We began with a 120-residue nanobody, modelled against a largely helical patch of a bacterial rubrerythrin diiron-binding domain-containing protein. Nothing here was measured; every structure and every effect was predicted.

The target: MLEDVTVAKCLEFAVETEEIGAELYRRLAGKFSSDRDLTELFEGLGRDEEKHGEQFRMLYEQALPRFREHEISPEQQNYVRAMSMSDIFSAGKGLAKDVEGIKTREDALERALGLEKATLSYYQAVREITGHDDILDALIAVEKKHVVKVMQLMVTGAKFRGLADSY

The starting binder: QVQLVESGGGLVQAGGSLRLSCAASGSNIFVILMGWYRQAPGKQREVVATSLEDGSTNYADSVKGRFTISRDNDKNTVDLQMNNLKPEDTADYYCRAFILDPDGLLLPYWGQGTQVTVSS

The two are predicted to dock like this:
């Protein structure tokens, strides 16, 4: 969770969210290794999270001295803090137990979707503080594609389950 | 291999217009963001305009209403139409792109730059 809302702390937490995502996807790919569609999705997302984390860290560390740190409104602070409070961003023991409880393809995809939505919401909240930045804008665009990619695989499976569940 | 190829720079009188173009080339690439940046002598490089693959755009305040960025996702090109040019628009103009390579890595790229000179 993000306690202090400064540009530096927002960037540090963003790197943490990418690291949490990479570890989640690594664990899910291992747990669902007999499901080729899930394995391909989670391995791909996991590689993207690792690469994005590295790029995010490098670019923001180089740019940290240049970010204007001015008064951040209480509303902005509360919004970014709220977006950082997702249970999905819990690290360590919480993540291992979360994956242990994921039993089905649908549960795995719902967990992945939750992570991607939470990450996207957090980055959009950070952009409200920093303003537009080409690196952040590009990363937000890629996170939106991650959300869509997970949702597309969910919809394929949900067609069969939706018919059964609905009636 | 990814390349950014720029064109369209040159000398123009104040009040005139100029069109810059940039093409991203490479196998199995997906261009997330393309944009134009500029660097005047003795100044830091600054963003001029950006375009995301979904069509959304962003402009520096100093060029808003005068410059228009447009993008062709089929050709992976971005153009900057610069109207009502002023001497303070004189700079080296650079294309930048953020591109997913075949391995899914999001990488930034710069063009070599093209000079725009606006004379009074």
């Amino acid at each position: 969770m993000l306690e202090d809302v400064t540009v530096a702390k927002c960037l540090e937490f963003a790197v943490e969210t990418e690291e949490i995502g990479a570890e989640l996807y690594r664990r899910l790919a291992g747990k669902f290794s007999s499901d080729r569609d899930l394995t391909e999705l989670f391995e791909g997302l996991g590689r993207d999270e690792e690469k994005h984390g590295e790029q995010f860290r490098m670019l923001y560390e180089q740019a940290l001295p240049r970010f204007r740190e001015h008064e951040i409104s209480p509303e902005q602070q509360n919004y970014v803090r709220a977006m950082s409070m997702s249970d999905i961003f819990s690290a360590g023991k919480g993540l291992a137990k979360d994956v242990e409880g994921i039993k089905t393809r649908e549960d795995a995809l719902e967990r992945a979707l939750g992570l991607e939505k939470a990450t996207l919401s957090y980055y959009q909240a950070v952009r409200e503080i920093t303003g537009h930045d080409d690196i952040l804008d590009a990363l937000i665009a890629v996170e939106k594609k991650h959300v869509v990619k997970v949702m597309q695989l969910m919809v394929t499976g949900a067609k069969f389950r939706g018919l059964a569940d609905s009636y | 291999q990814v390349q950014l190829v720029e064109s369209g720079g040159g000398l123009v009188q104040a009040g005139g217009s100029l069109r810059l173009s940039c093409a991203a080339s490479g196998s199995n690439i997906f261009v997330i963001l393309m944009g134009w940046y500029r660097q005047a002598p003795g100044k830091q490089r600054e963003v001029v305009a950006t375009s995301l693959e979904d069509g959304s755009t962003n402009y520096a305040d100093s060029v808003k209403g005068r410059f228009t960025i447009s993008r062709d996702n089929d050709k992976n090109t971005v153009d900057l139409q610069m109207n009502n040019l002023k001497p303070e628009d004189t700079a080296d103009y650079y294309c930048r792109a953020f591109i997913l390579d075949p391995d899914g890595l999001l990488l930034p790229y710069w063009g070599q730059g093209t000079q725009v000179t606006v004379s009074s």

Numbering ran sequentially along each chain, with no antibody scheme. The binder's Leu33, Tyr37, Arg96 and Phe98 gathered around target Asp134, while its Ile32 and Leu106 covered a nonpolar patch around Ala138. Its Phe30 and Glu53 met target Lys145, Asn58 touched His132, and CDR3 reached Lys51 and Gln55. All swaps were in the binder, each mutant built on the best design so far, the incumbent.

In the Phe30Val+Arg96Pro+Phe98Ile+Leu106His mutant, the predicted hold on the target was far weaker. No reliable pose emerged. Proline could not replace Arg96's salt bridge to target Asp134, a plausible cost, though three packing residues changed with it.

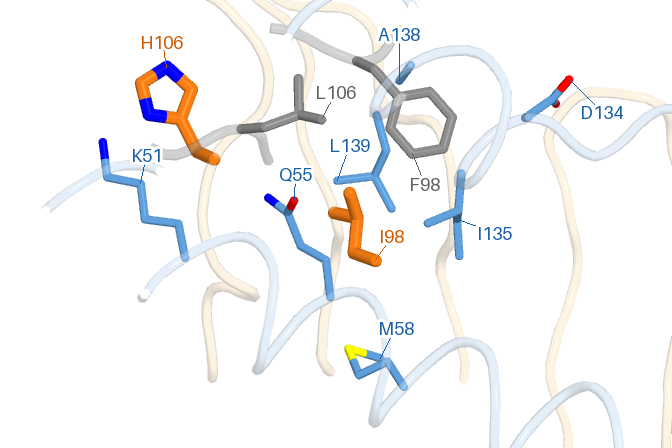
Leu106His and Phe98Ile near target Gln55, Asp134 and Ala138, with old side chains gray, new ones orange and target residues blue. Here and below, any dashes link polar atoms that lie close in one sampled model; the text goes by what most predictions agree on, which may be fewer bonds.

We assessed Ile32Trp+Asp103Val, and it was predicted to fall far short of the incumbent. Ile32, in CDR1, had rested against target Ala138, Val142 and Lys145, and Asp103 had made a backbone hydrogen bond with Lys51. Tryptophan may have been too bulky, but its placement was uncertain.

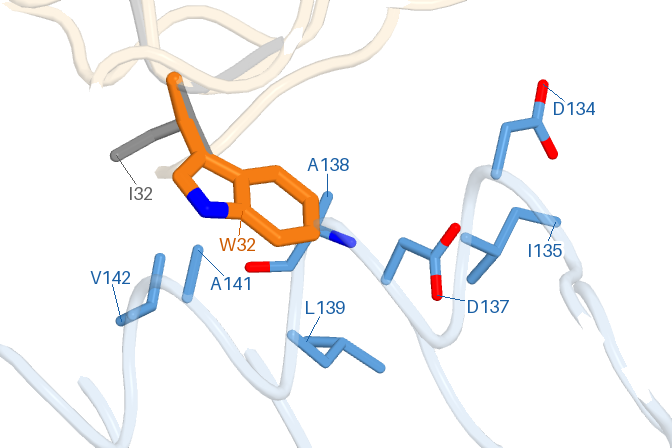
Ile32Trp, laid onto the earlier pose, near target Ala138 and Val142.

Leu52Phe+Gly104Gln was computed to bind much less tightly than the incumbent. Leu52 in CDR2 had only grazed target Asp137 and Ala141, as Gly104 in CDR3 had Asp48. With no trustworthy new pose, those faint contacts did not explain the loss.

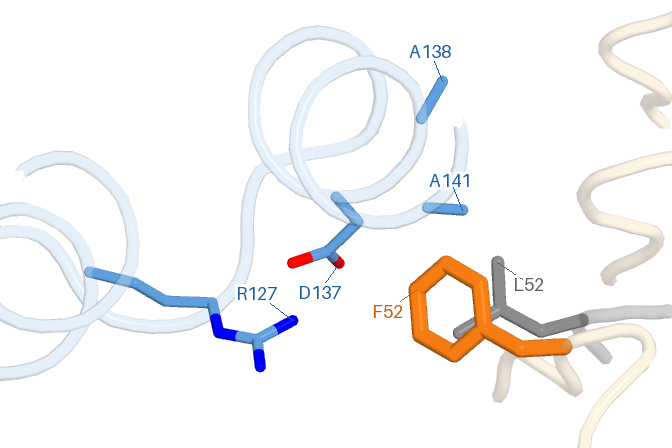
Leu52Phe beside target Asp137 and Ala141.

Leu52Phe+Phe98Leu+Leu100Val+Leu107Lys greatly weakened predicted binding, and the binder found no convincing position. Only Phe98 had made substantial contact, with target Asp134, Ile135 and Ala138, but that did not single it out as the cause.

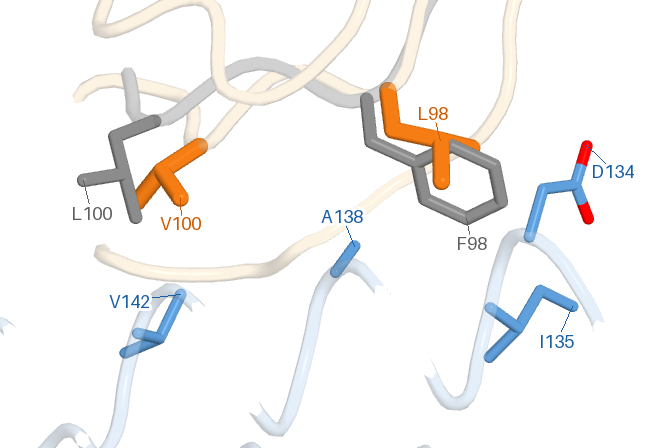
Phe98Leu and Leu100Val near target Ile135, Ala138 and Val142.

With Leu105Ser+Leu107Arg, the modelled grip was weaker. In CDR3, Leu105 had lain against target Lys51 and Gln55, and Leu107 had brushed Gln55. Serine was perhaps too short to keep that packing, although the new arrangement remained unresolved.

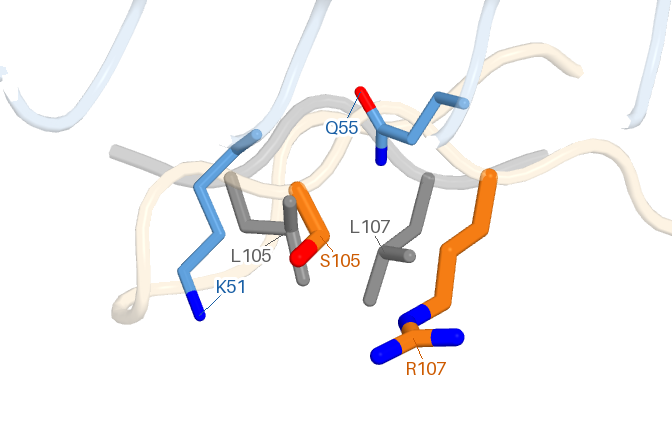
Leu105Ser and Leu107Arg with target Lys51 and Gln55.

Next came Leu52Glu+Leu100Tyr+Gly104Glu+Leu106Ser, which badly underperformed the incumbent in the prediction and gave no dependable pose. Three swaps fell at marginal contacts, whereas Leu106 had covered target Ala138, Leu139 and Val142. A small, polar serine probably suited that greasy surface poorly.

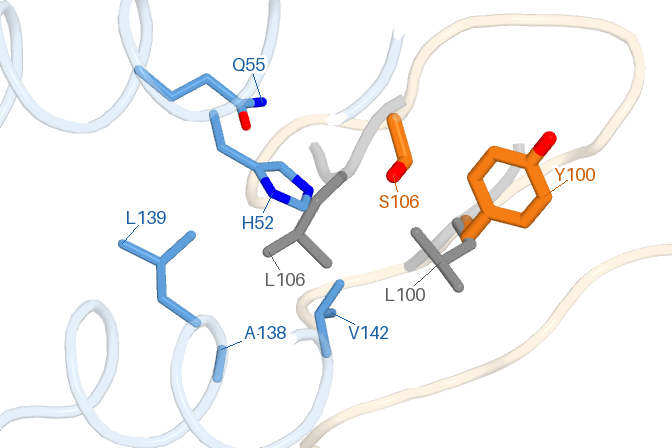
Leu100Tyr and Leu106Ser, laid onto the earlier pose, near target Gln55, Leu139 and Val142.

Phe30Glu+Gly104Asn was predicted to bind more tightly than the incumbent. Phe30, in CDR1, had simply leaned on target Lys145; glutamate kept that contact and added a salt bridge. Lysine offers both a hydrocarbon stem and a charged tip, and glutamate could use both. Asn104 only skimmed target Asp48 and Lys149, so the charge pair seemed the likelier explanation, though neither swap was tested alone. Both were carried forward in the new incumbent.

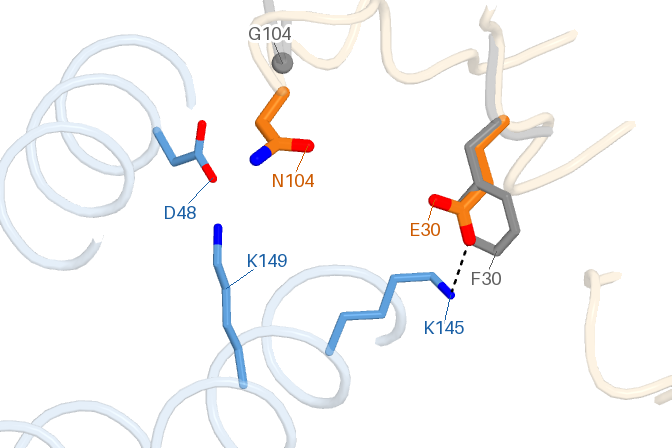
Phe30Glu and Gly104Asn with target Asp48, Lys145 and Lys149.

Phe98Asn+Leu106Met sharply weakened computed binding and left the pose undetermined. Both original side chains had touched target Ala138, with Phe98 also against Ile135. Polar asparagine and flexible methionine may have covered this nonpolar stretch less well.

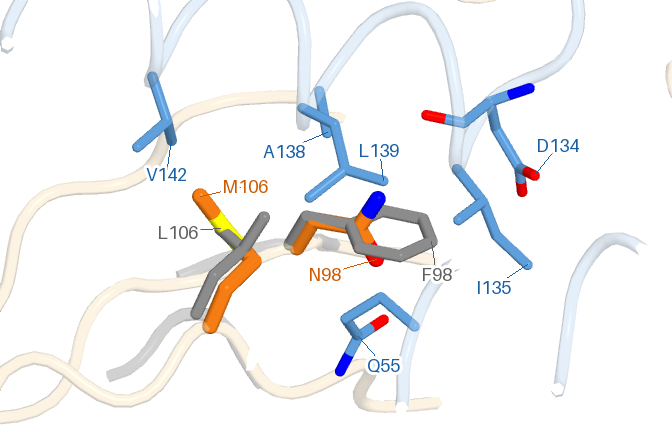
Leu106Met and Phe98Asn, laid onto the earlier pose, near target Ile135, Ala138 and Val142.

In the Asn58His+Phe98Pro mutant, the expected hold was much weaker, with no credible pose. Asn58, in CDR2, had hydrogen-bonded to His132 in a target loop. That bond may have gone, while proline could have both reduced packing and distorted the base of CDR3.

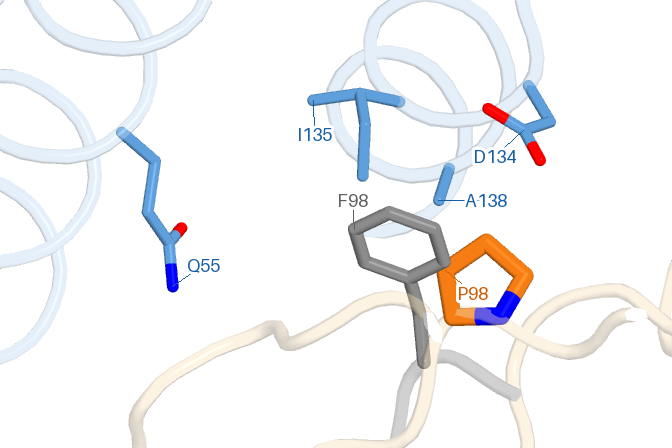
Phe98Pro near target Asp134, Ile135 and Ala138.

We assessed Arg96Thr+Phe98Ser, and its predicted binding fell far below the incumbent's. It could not be placed reliably. Two short hydroxyl side chains presumably replaced neither the salt bridge to target Asp134 nor the packing over Ile135 and Ala138.

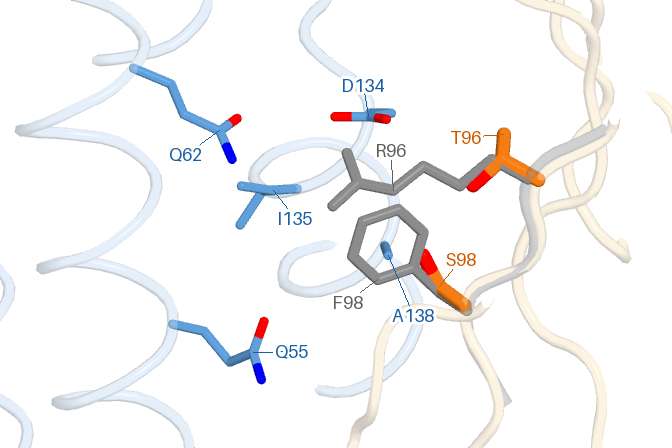
Phe98Ser and Arg96Thr, laid onto the earlier pose, near target Asp134, Ile135 and Ala138.

Glu53Asp+Asn58Tyr+Phe98Leu+Leu105Asn bound more tightly than the incumbent in the prediction. Asp53, though shorter, kept the salt bridge to target Lys145. Tyr58 gave up the hydrogen bond to target His132 but still lay against it, a reasonable pairing of rings. Leu98 met the same target residues as phenylalanine had, so an aromatic ring was dispensable there, and Asn105 stayed against target Lys51.

Elsewhere, the binder's framework Val47 gained contact with His132, and its Asp103 recovered the backbone bond to Lys51. Binder Ile32, Tyr37 and Leu106 lost packing against Lys145, Asp134 and Val142, respectively. No single swap could claim the gain, and all four entered the new incumbent.

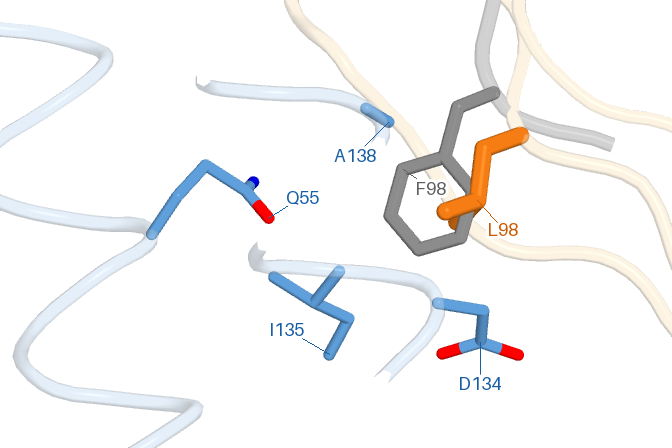
Phe98Leu with target Asp134, Ile135 and Ala138.

Ile32Met+Leu52Arg severely weakened modelled binding, and no clear pose remained. Ile32 had fitted against target Ala138 and Val142, with Leu52 at the edge of that patch. The longer replacements may have crowded the helix.

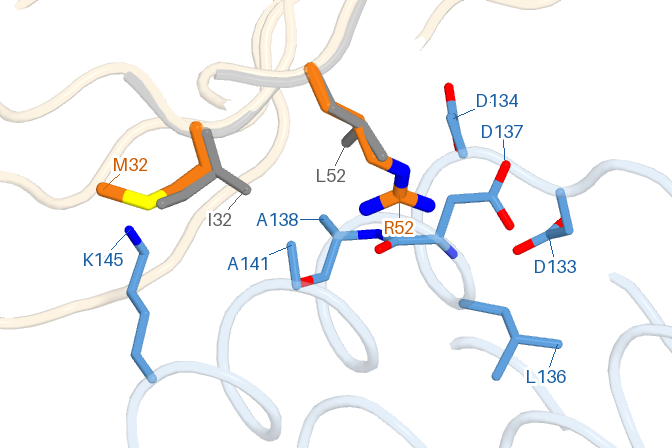
Ile32Met and Leu52Arg, laid onto the earlier pose, near target Asp137, Ala138 and Ala141.

With Ile32Glu+Arg96Phe, the predicted hold was far weaker. The binder sat differently, with Glu32 just reaching target Val148 and Phe96 against Val155. Putting a charge on the nonpolar patch while removing the salt bridge to target Asp134 probably made the old site unfavorable.

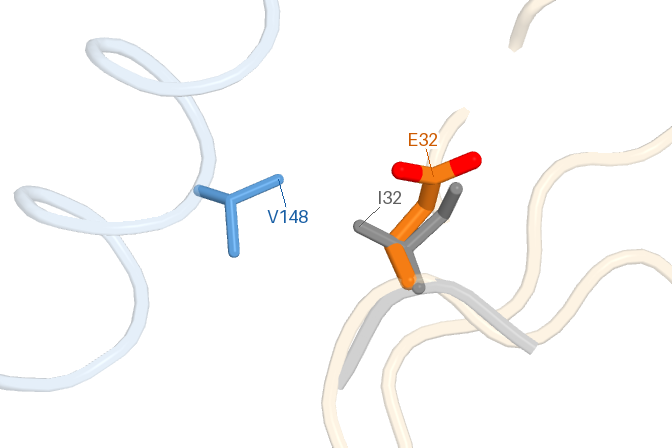
Ile32Glu near target Val148, with the old binder laid onto the new pose.

On assessment, Tyr58Thr+Asp103Tyr was predicted to underperform the incumbent. The smaller Thr58 still touched target His132, but binder Val47 no longer did. Tyr103 lost the backbone bond to target Lys51 and found no lasting partner, perhaps because the loop shifted. Either loss could have mattered.

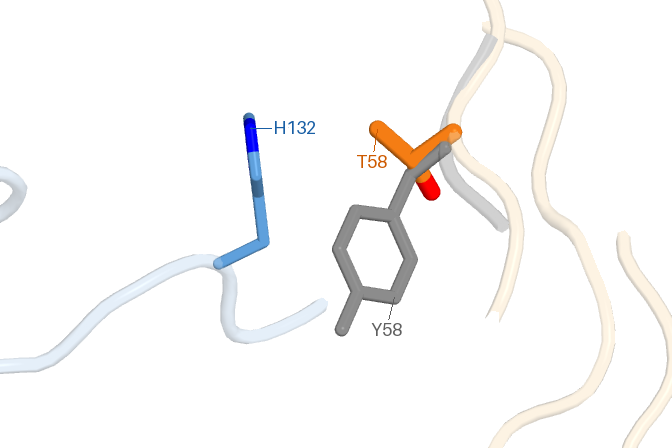
Tyr58Thr beside target His132.

Glu30Gln+Leu52Arg+Asp53Trp+Leu106Phe was computed to bind far less tightly, without a settled pose. Both acidic partners of target Lys145 were gone, a likely penalty, although arginine at the rim or a bulky phenylalanine against target Gln55, Ala138 and Leu139 could also have contributed.

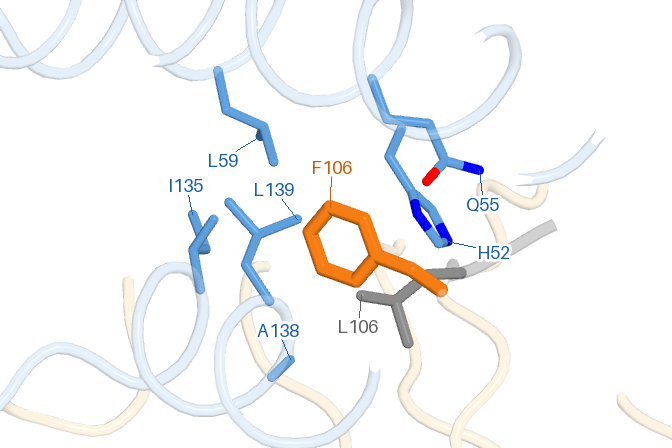
Leu106Phe near target Gln55, Ala138 and Leu139.

Tyr58His+Leu98Pro greatly weakened predicted binding and yielded no reliable structure for the complex. Tyr58 had lain against target His132, and Leu98 against Asp134, Ile135 and Ala138. Proline again looked disruptive, but both times it had arrived with histidine at 58, so their effects could not be separated.

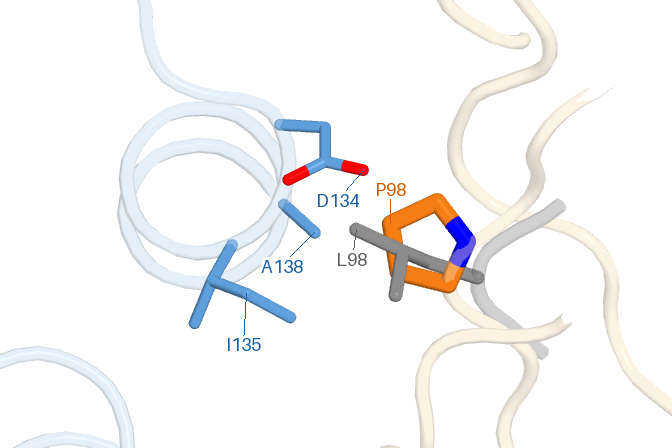
Leu98Pro with target Asp134, Ile135 and Ala138.

The best design therefore carried Phe30Glu+Glu53Asp+Asn58Tyr+Phe98Leu+Gly104Asn+Leu105Asn. It was predicted to be far better than the start, with moderate confidence in its interface.

Its sequence: QVQLVESGGGLVQAGGSLRLSCAASGSNIEVILMGWYRQAPGKQREVVATSLDDGSTYYADSVKGRFTISRDNDKNTVDLQMNNLKPEDTADYYCRALILDPDNNLLPYWGQGTQVTVSS

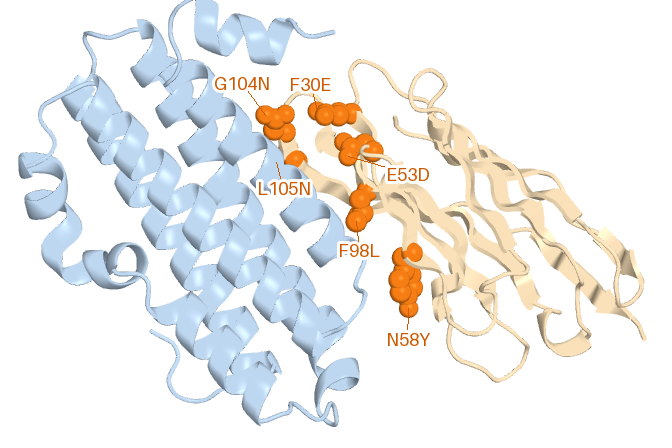
The final complex, with the target pale blue, the binder pale orange and side chains that differ from the start as orange spheres.

So what did this target want? The predictions favored complementary charges flanking a nonpolar center: acidic side chains at binder positions 30 and 53 for target Lys145, and Arg96 for target Asp134, supported by Leu33's packing and Tyr37's hydrogen bond. Between them, they favored medium-sized aliphatic residues, Ile32, Leu98 and Leu106, over target Ile135, Ala138, Leu139 and Val142. At the edges, the preferred binder surrounded target His132 with Val47, Tyr58 and a hydrogen bond from Thr50, set Asn105 against Lys51, and kept backbone bonds from Asp103 and Leu106 to Lys51 and Gln55.

They disfavored mutants that removed Arg96 or both acids, put proline or a small polar residue at 98, or replaced Ile32, Leu52, Asp103 or Leu106. Because swaps always came in groups, each of those preferences remained an inference.